Substitutions in a nanobody designed against a Halomonas PqqD family protein

A glycine lay at the heart of the site on the target, a PqqD family protein from Halomonas, in a strand whose backbone was open to hydrogen bonding. Nearby, a helix presented two aspartates, a phenylalanine and a lysine. All structures and changes in binding described here were computed, and none was measured.

Target sequence: MMINSGSIVRRNPVIIAAGVDEEIVMMSSDCGQYFGLSSVAAHIWRLMEEPVRIDTLVELLCEHYDIDPASCEADTLDFAKKMLDAGLFEEINY

Starting nanobody: EVQLVESGGGLVQAGGSLRLSCVASGISISRRELAWYRQPPGNERDWVATIYRGLAIYADSVKGRFTVSRDNAKNTLYLQMNSLEPEDTATYYCWDEDAGIWGQGTLVTVSS

Backbone model:
């Protein structure tokens, strides 16, 4: 799976999510797979009520967490790829 | 050198709870893909849960009962096991996906 900073991702609509304190508990409505999100991962999910470009997400995270831009970009891309592979995110191609 | 050491196993009655620990050395766990596996007596090693940063993924057999977490300050991965059943009896292993290494394992026995 190939994504880059120009890719647009969204929450996979088959995912049922509920907030529990600062965390998110999630299940896929089609296969029943169970997930949990905490810390930065939960924050990213909450930022994605609408589809978002990876570079926009990187900007938001870098400002909030005050980390080196190159590291932030690499971390965000790697996390987005993991979320895509797990079926929690979908890539939008226009 | 990456080393993983599990602890916290023991004998527990069905319906009980137990928390396993996996202490890592030689790496910081904060950026690692780490997992719990278990090997029931006489069976193959089965995946239980994976954690990558703030994302946790669980096997169907443990969903809603087990929670994986980590404490970066203690460099420790945890597995909280609730509502234990006899079928949860196994040796539990910590796995570091990035390094490709296993811990020694810790035995959990759930009595009926």
């Amino acid at each position: 799976m190939m994504i880059n900073s120009g890719s647009i991702v969204r929450r996979n609509p088959v995912i049922i999510a509920a907030g529990v304190d600062e965390e998110i508990v999630m299940m896929s409505s089609d296969c029943g797979q169970y997930f949990g999100l905490s810390s930065v991962a939960a924050h990213i999910w909450r930022l994605m009520e609408e589809p978002v470009r990876i570079d926009t997400l990187v900007e938001l995270l870098c400002e909030h967490y005050d980390i080196d831009p190159a590291s932030c970009e690499a971390d965000t891309l790697d996390f987005a790829k993991k979320m895509l592979d797990a079926g929690l995110f979908e890539e939008i191609n226009y | 050198e990456v080393q993983l050491v599990e602890s916290g196993g023991g004998l527990v009655q069905a319906g009980g709870s137990l928390r396993l620990s996996c202490v890592a050395s030689g790496i910081s766990i904060s950026r690692r893909e780490l997992a719990w596996y278990r090997q029931p007596p006489g069976n193959e090693r089965d995946w239980v849960a994976t954690i990558y940063r703030g994302l946790a993924i669980y096997a169907d057999s443990v969903k809603g009962r087990f929670t994986v977490s980590r404490d970066n300050a203690k460099n420790t991965l945890y597995l909280q096991m609730n509502s234990l059943e006899p079928e949860d009896t196994a040796t539990y292993y910590c796995w570091d996906e990035d390094a490709g290494i296993w811990g020694q394992g810790t035995l959990v026995t759930v009595s009926s």

Numbering ran sequentially along each chain, without an antibody scheme. The nanobody's CDR2 lay along the target strand, with backbone hydrogen bonds from G54, A56 and Y58 to target S38, G36 and Y34, respectively. In CDR1, R31 and E33 formed salt bridges with target D75 and K82. Each mutant was made from the current lead, initially this starting design, and compared with it.

Introduced into the nanobody, Y52→N/R53→H/Y58→F was a large predicted setback for binding. Y52 had hydrogen-bonded to target D78 and packed on K82, while R53 had paired with target D75. The mutant could not be placed reliably, but shorter side chains and a lost positive charge may have loosened its hold on the helix.

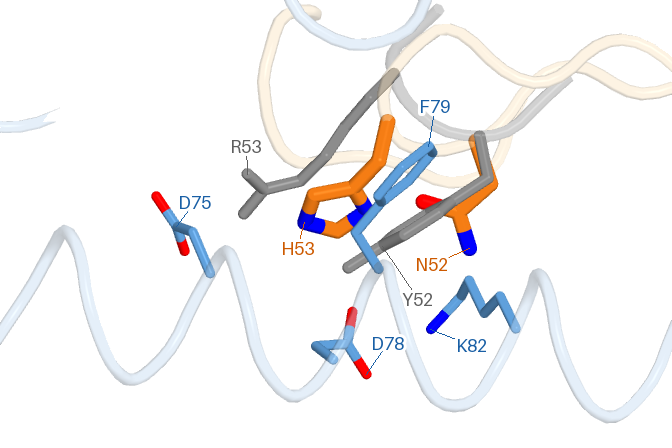
R53→H and Y52→N near target D75, D78, F79 and K82, with old side chains gray, new ones orange and target residues blue. Each close-up shows one of several predicted models, with close polar atoms joined by dashes; the text follows the consensus of the predictions, so the two can differ.

The predicted effect of E33→Q/A56→G/Y58→L on binding was strongly unfavorable, and no dependable complex emerged. Glutamine lacked the charge that had paired E33 with target K82, and glycine may have made the CDR2 backbone too flexible opposite target G36.

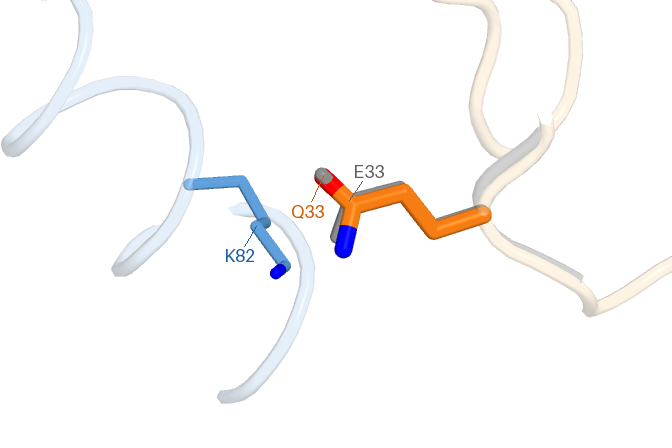
E33→Q near target K82, with the mutant laid onto the earlier pose.

Relative to the current lead, E33→W/R53→K/G54→F seemed in the model to greatly disfavor complex formation. Its position was uncertain. Lysine preserved the charge at 53, but tryptophan could not replace the salt bridge to target K82, and phenylalanine may have crowded the loop at target S38.

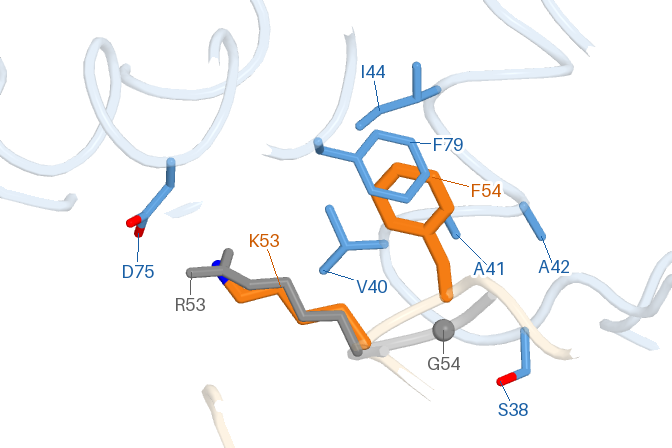
G54→F and R53→K near target S38, V40, A41, D75 and F79, laid onto the earlier pose.

The R31→G/Y52→V/I57→N mutant was predicted to be far less able to bind, with no well-defined pose. It gave up the groups that bonded to target D75 and D78, and put a polar amide where I57 had packed on target Q33 and F35.

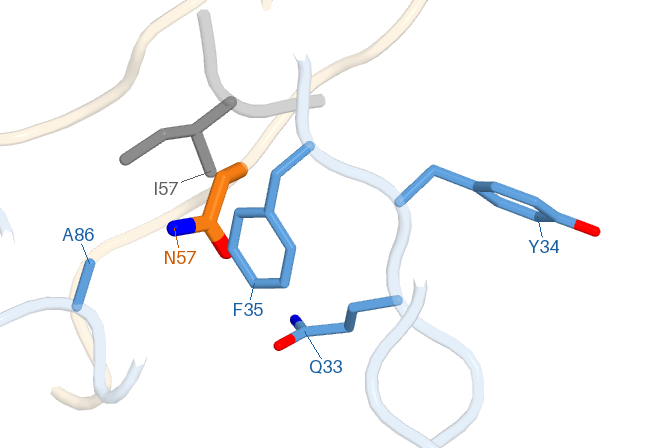
I57→N near target Q33, Y34, F35 and A86.

The computed outcome of R31→K/A56→Y/I57→W was a large gain in binding. K31 kept the salt bridge to target D75, and W57 packed on target Q33 and F35 as isoleucine had. Y56 retained the backbone bond to target G36 while adding packing on E23, G36 and L37 and a hydrogen bond to E23. A glycine leaves space above its strand, which the ring plausibly filled, although the substitutions were not tested separately. Elsewhere, R53 gained contacts with target D78 and F79, and L55 with K82, while Y52 lost its bond to target D78 and Y58 let go of Y34. This mutant became the current lead.

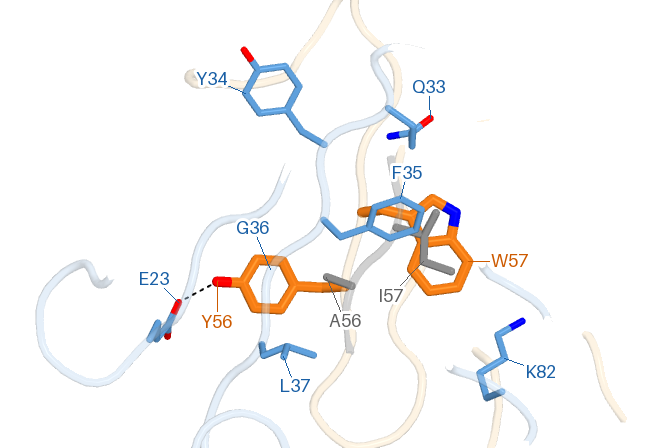
A56→Y and I57→W near target E23, Q33, F35, G36, L37 and K82.

When G54→S/L55→Y was introduced, the modelled complex was much weaker and its geometry unresolved. L55 had sat among target F35, L37, K82, M83 and L88, a mostly nonpolar pocket that may not have accommodated a larger, hydroxyl-bearing ring.

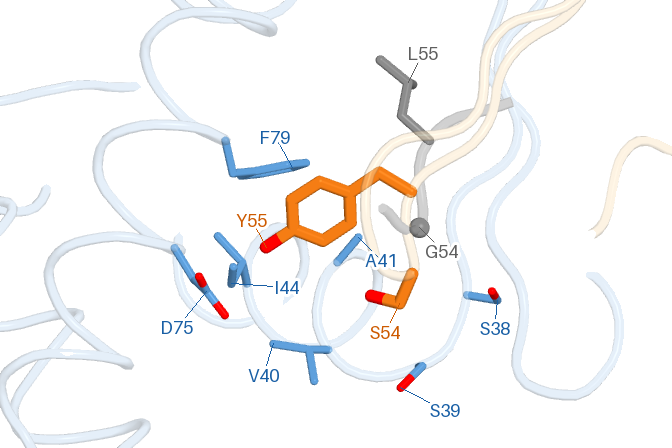
L55→Y and G54→S near target S38, V40, A41 and F79.

The combination Y52→R/G54→Y/L55→T was a major predicted setback and yielded no trustworthy pose. Arginine brought a positive charge to a position that packed on target K82, and threonine probably underfilled the leucine's pocket.

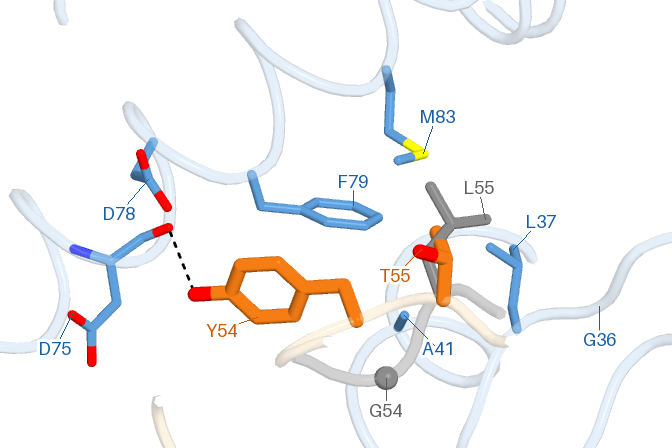
L55→T and G54→Y near target G36, L37, A41, F79 and M83.

The computed effect of Y52→F/R53→F/Y58→H on binding was favorable. F52 packed on target D78 as well as K82, and F53 exchanged the arginine's salt bridges for packing on target D75, D78 and F79. H58 only grazed target Q33. K31 added packing on target D75 and G54 a further bond to S38, while L55 lost contact with K82. Covering the helix with aromatic rings apparently compensated for the lost charge pairs, and the mutant became the current lead.

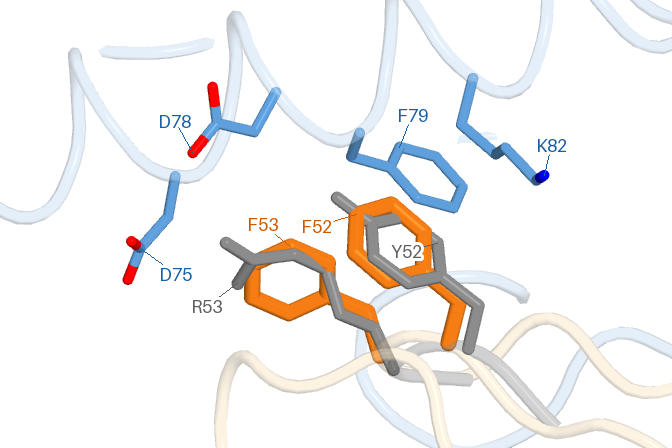
R53→F and Y52→F near target D75, D78, F79 and K82.

Against this lead, F52→Y/G54→N/Y56→N was predicted to disfavor the complex strongly, leaving its arrangement in doubt. Asparagine at 56 was probably too short to reproduce the tyrosine's contacts with target E23 and L37.

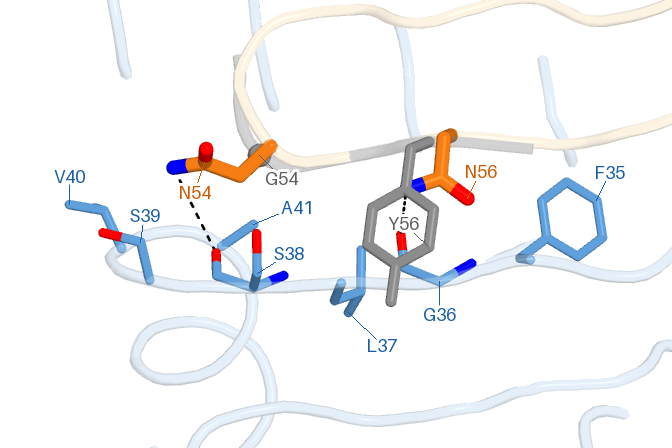
Y56→N and G54→N near target G36, L37, S38 and V40.

The K31→P/F52→W/F53→E mutant was expected to bind far less well. W52 packed on target D78, F79 and K82, but neither P31 nor E53 kept a stable contact, and G54 lost a bond to target S38. The salt bridge to target D75 was gone, and glutamate was probably repelled by D75 and D78.

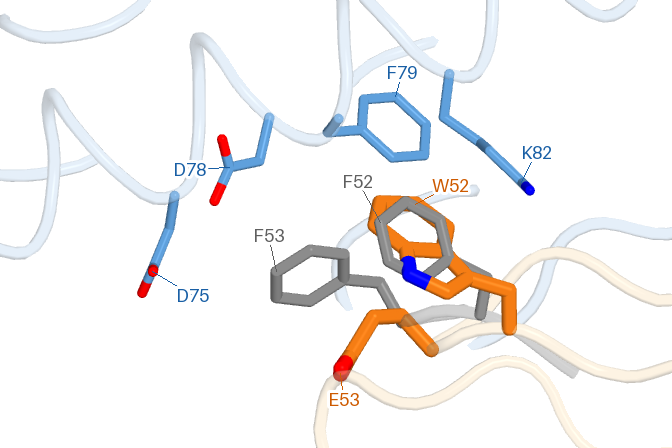
F52→W and F53→E near target D75, D78, F79 and K82.

The outcome of F53→Y/G54→E/L55→I was a large predicted loss of binding, without a credible pose. Two substitutions were conservative, although isoleucine branches nearer the backbone and may have fitted target F35, L37 and M83 poorly. The contacts did not single out a cause.

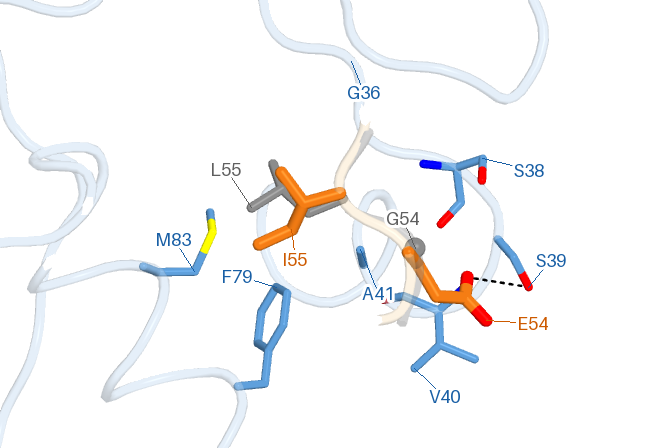
L55→I and G54→E near target G36, S38, V40, F79 and M83.

With E33→D/F52→H/Y56→F, the predicted complex was much weaker and could not be positioned with confidence. Aspartate shortened the reach toward target K82, histidine offered less nonpolar surface, and phenylalanine lacked the hydroxyl for bonding to target E23.

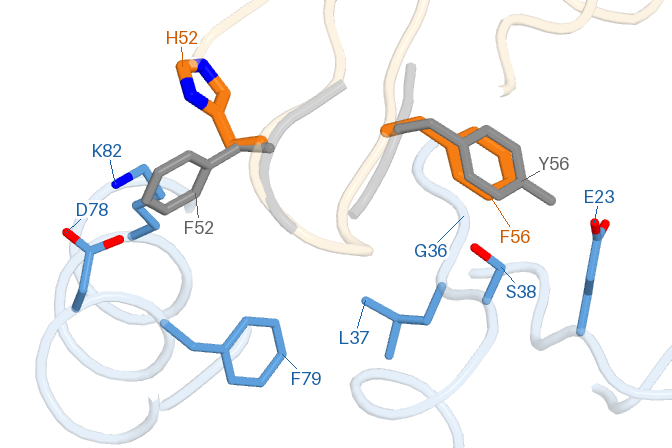
Y56→F and F52→H near target E23, G36, L37, D78 and K82.

Introduced into the current lead, S30→R/G54→D was a predicted improvement for binding. S30 had made no lasting contact, whereas R30 formed a salt bridge with target D75, alongside that of K31, which lost its packing there. D54 kept the backbone pairing with target S38, packed on S38 and A41, and hydrogen-bonded to the backbone of V40. Target V40 lay at the start of a helix, where free amide groups suit a short carboxylate, so D54 probably acted as a cap. Both substitutions were carried forward, their separate contributions unknown.

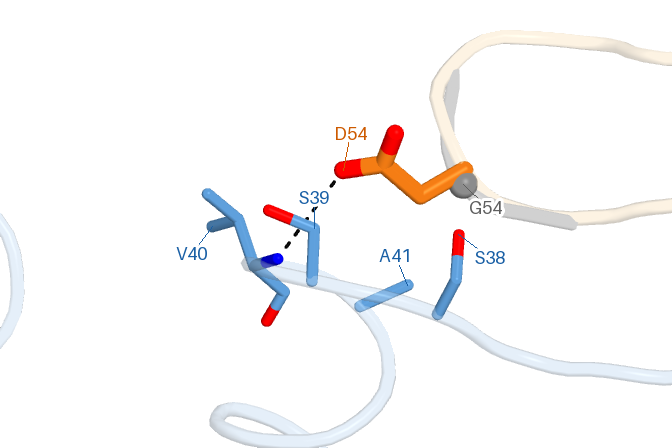
G54→D near target S38, S39, V40 and A41.

The modelled effect of R30→H/D54→E/Y56→L on binding was highly unfavorable, and the pose was unreliable. Histidine was a poor replacement for the charge beside target D75, and glutamate's extra methylene may have displaced the carboxylate from target V40.

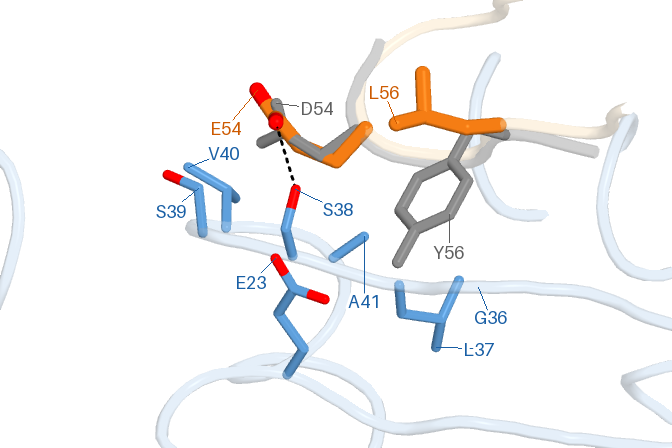
D54→E and Y56→L near target E23, G36, L37, S38 and V40.

Relative to the current lead, R30→L/F53→V/Y56→L appeared in the model to disfavor binding severely. No convincing complex was found. The mutant lacked one charge facing target D75 and the rings that had covered target F79 and G36.

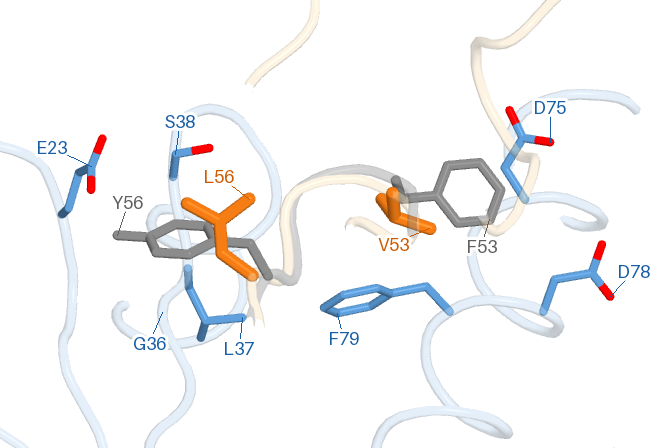
Y56→L and F53→V near target E23, G36, D75 and F79, laid onto the earlier pose.

The R30→Y/K31→L/Y56→M mutant was predicted to be much less able to bind and had no settled placement. Both CDR1 partners of target D75 became neutral, and methionine could not supply the tyrosine's hydrogen bond to target E23.

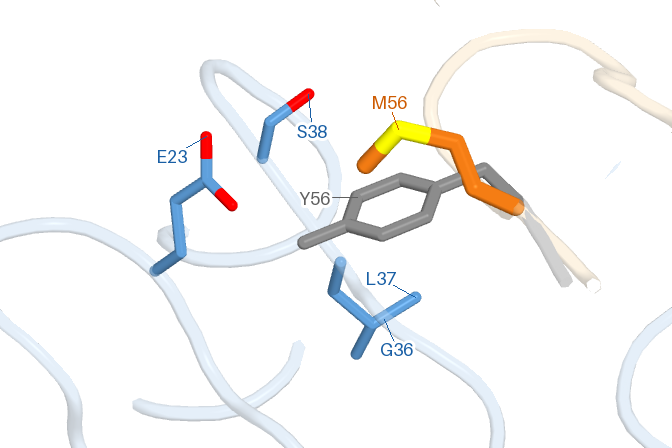
Y56→M near target E23, G36, L37 and S38, laid onto the earlier pose.

The computed outcome of F52→Y/Y56→A/W57→I, which restored three starting residues, was a large loss of binding. A56 kept only the backbone bond to target G36, Y52 no longer packed on target D78, and I57 did not reach target K82 as W57 had in the lead. H58 traded its bond to target Q33 for contacts with Y34. The strands still paired, suggesting that the aromatic side chains had added much to the backbone's hold.

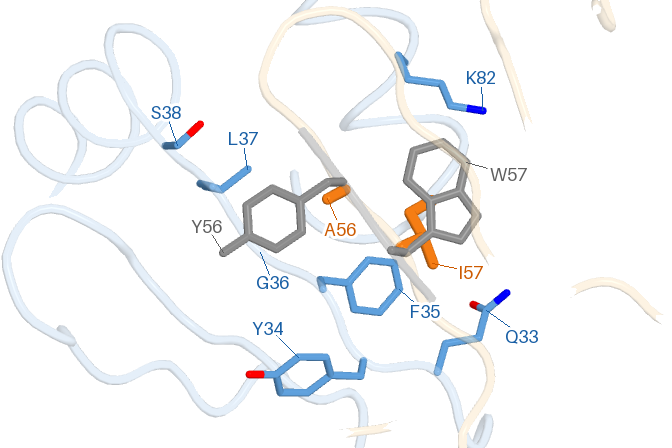
Y56→A and W57→I near target Q33, F35, G36, L37 and K82.

When K31→R/D54→G/Y56→S was introduced, the predicted complex was far weaker and poorly defined. Arginine preserved the charge at 31, so likelier causes were the loss of the D54 bond to target V40 and of the ring over target G36.

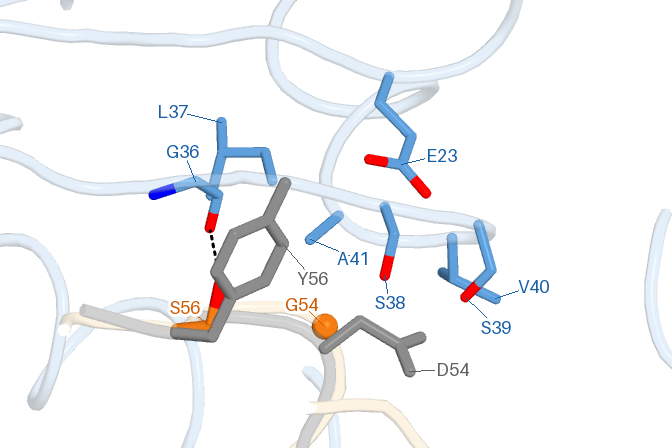
Y56→S and D54→G near target E23, G36, L37, S38 and V40.

The combination F52→Y/D54→G/W57→I was a severe predicted setback, with no reliable placement even though Y56 remained. It removed the proposed helix cap and reduced the side chain facing target F35 and K82. All three residues had been present in the starting complex, so the contacts did not fully explain the result.

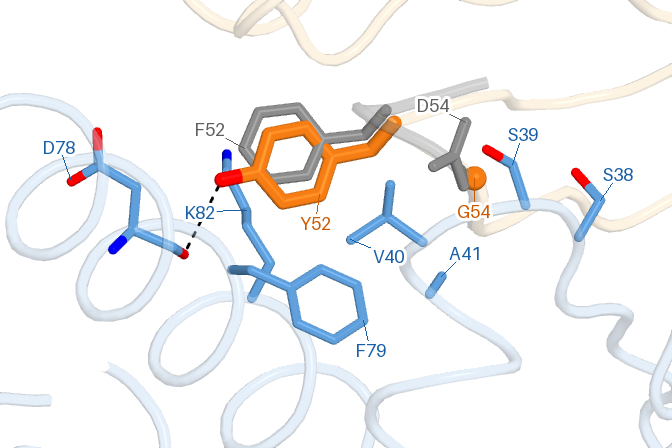
D54→G and F52→Y near target S38, V40, A41, D78 and K82.

The best design overall carried S30→R/R31→K/Y52→F/R53→F/G54→D/A56→Y/I57→W/Y58→H. It was predicted to bind far better than the starting nanobody, through a confidently modelled interface.

Final nanobody: EVQLVESGGGLVQAGGSLRLSCVASGISIRKRELAWYRQPPGNERDWVATIFFDLYWHADSVKGRFTVSRDNAKNTLYLQMNSLEPEDTATYYCWDEDAGIWGQGTLVTVSS

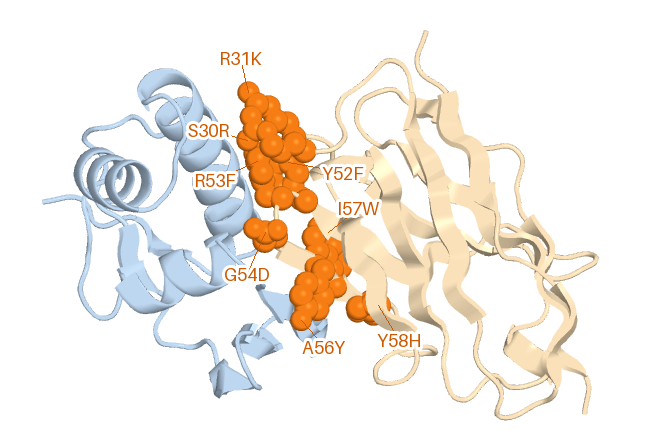
The whole final complex, with the target pale blue, the nanobody pale orange and side chains that differ from the start shown as orange spheres.

The predictions favored a CDR2 paired with the target strand and furnished with large rings: tyrosine at 56 over target G36 and reaching E23, tryptophan at 57 against target Q33, F35 and K82, and phenylalanines at 52 and 53 on the helix bearing target D78 and F79. Between them, they favored aspartate at 54 beside the backbone of target V40 and leucine at 55 against target F35, L37 and M83. In CDR1, positive residues at 30 and 31 suited target D75, and glutamate at 33 suited target K82. Mutants that replaced E33, L55 or Y56, put glutamate at 53, or placed a long or aromatic side chain at 54 were all disfavored. These were the changes to avoid, with the caution that none was tested alone.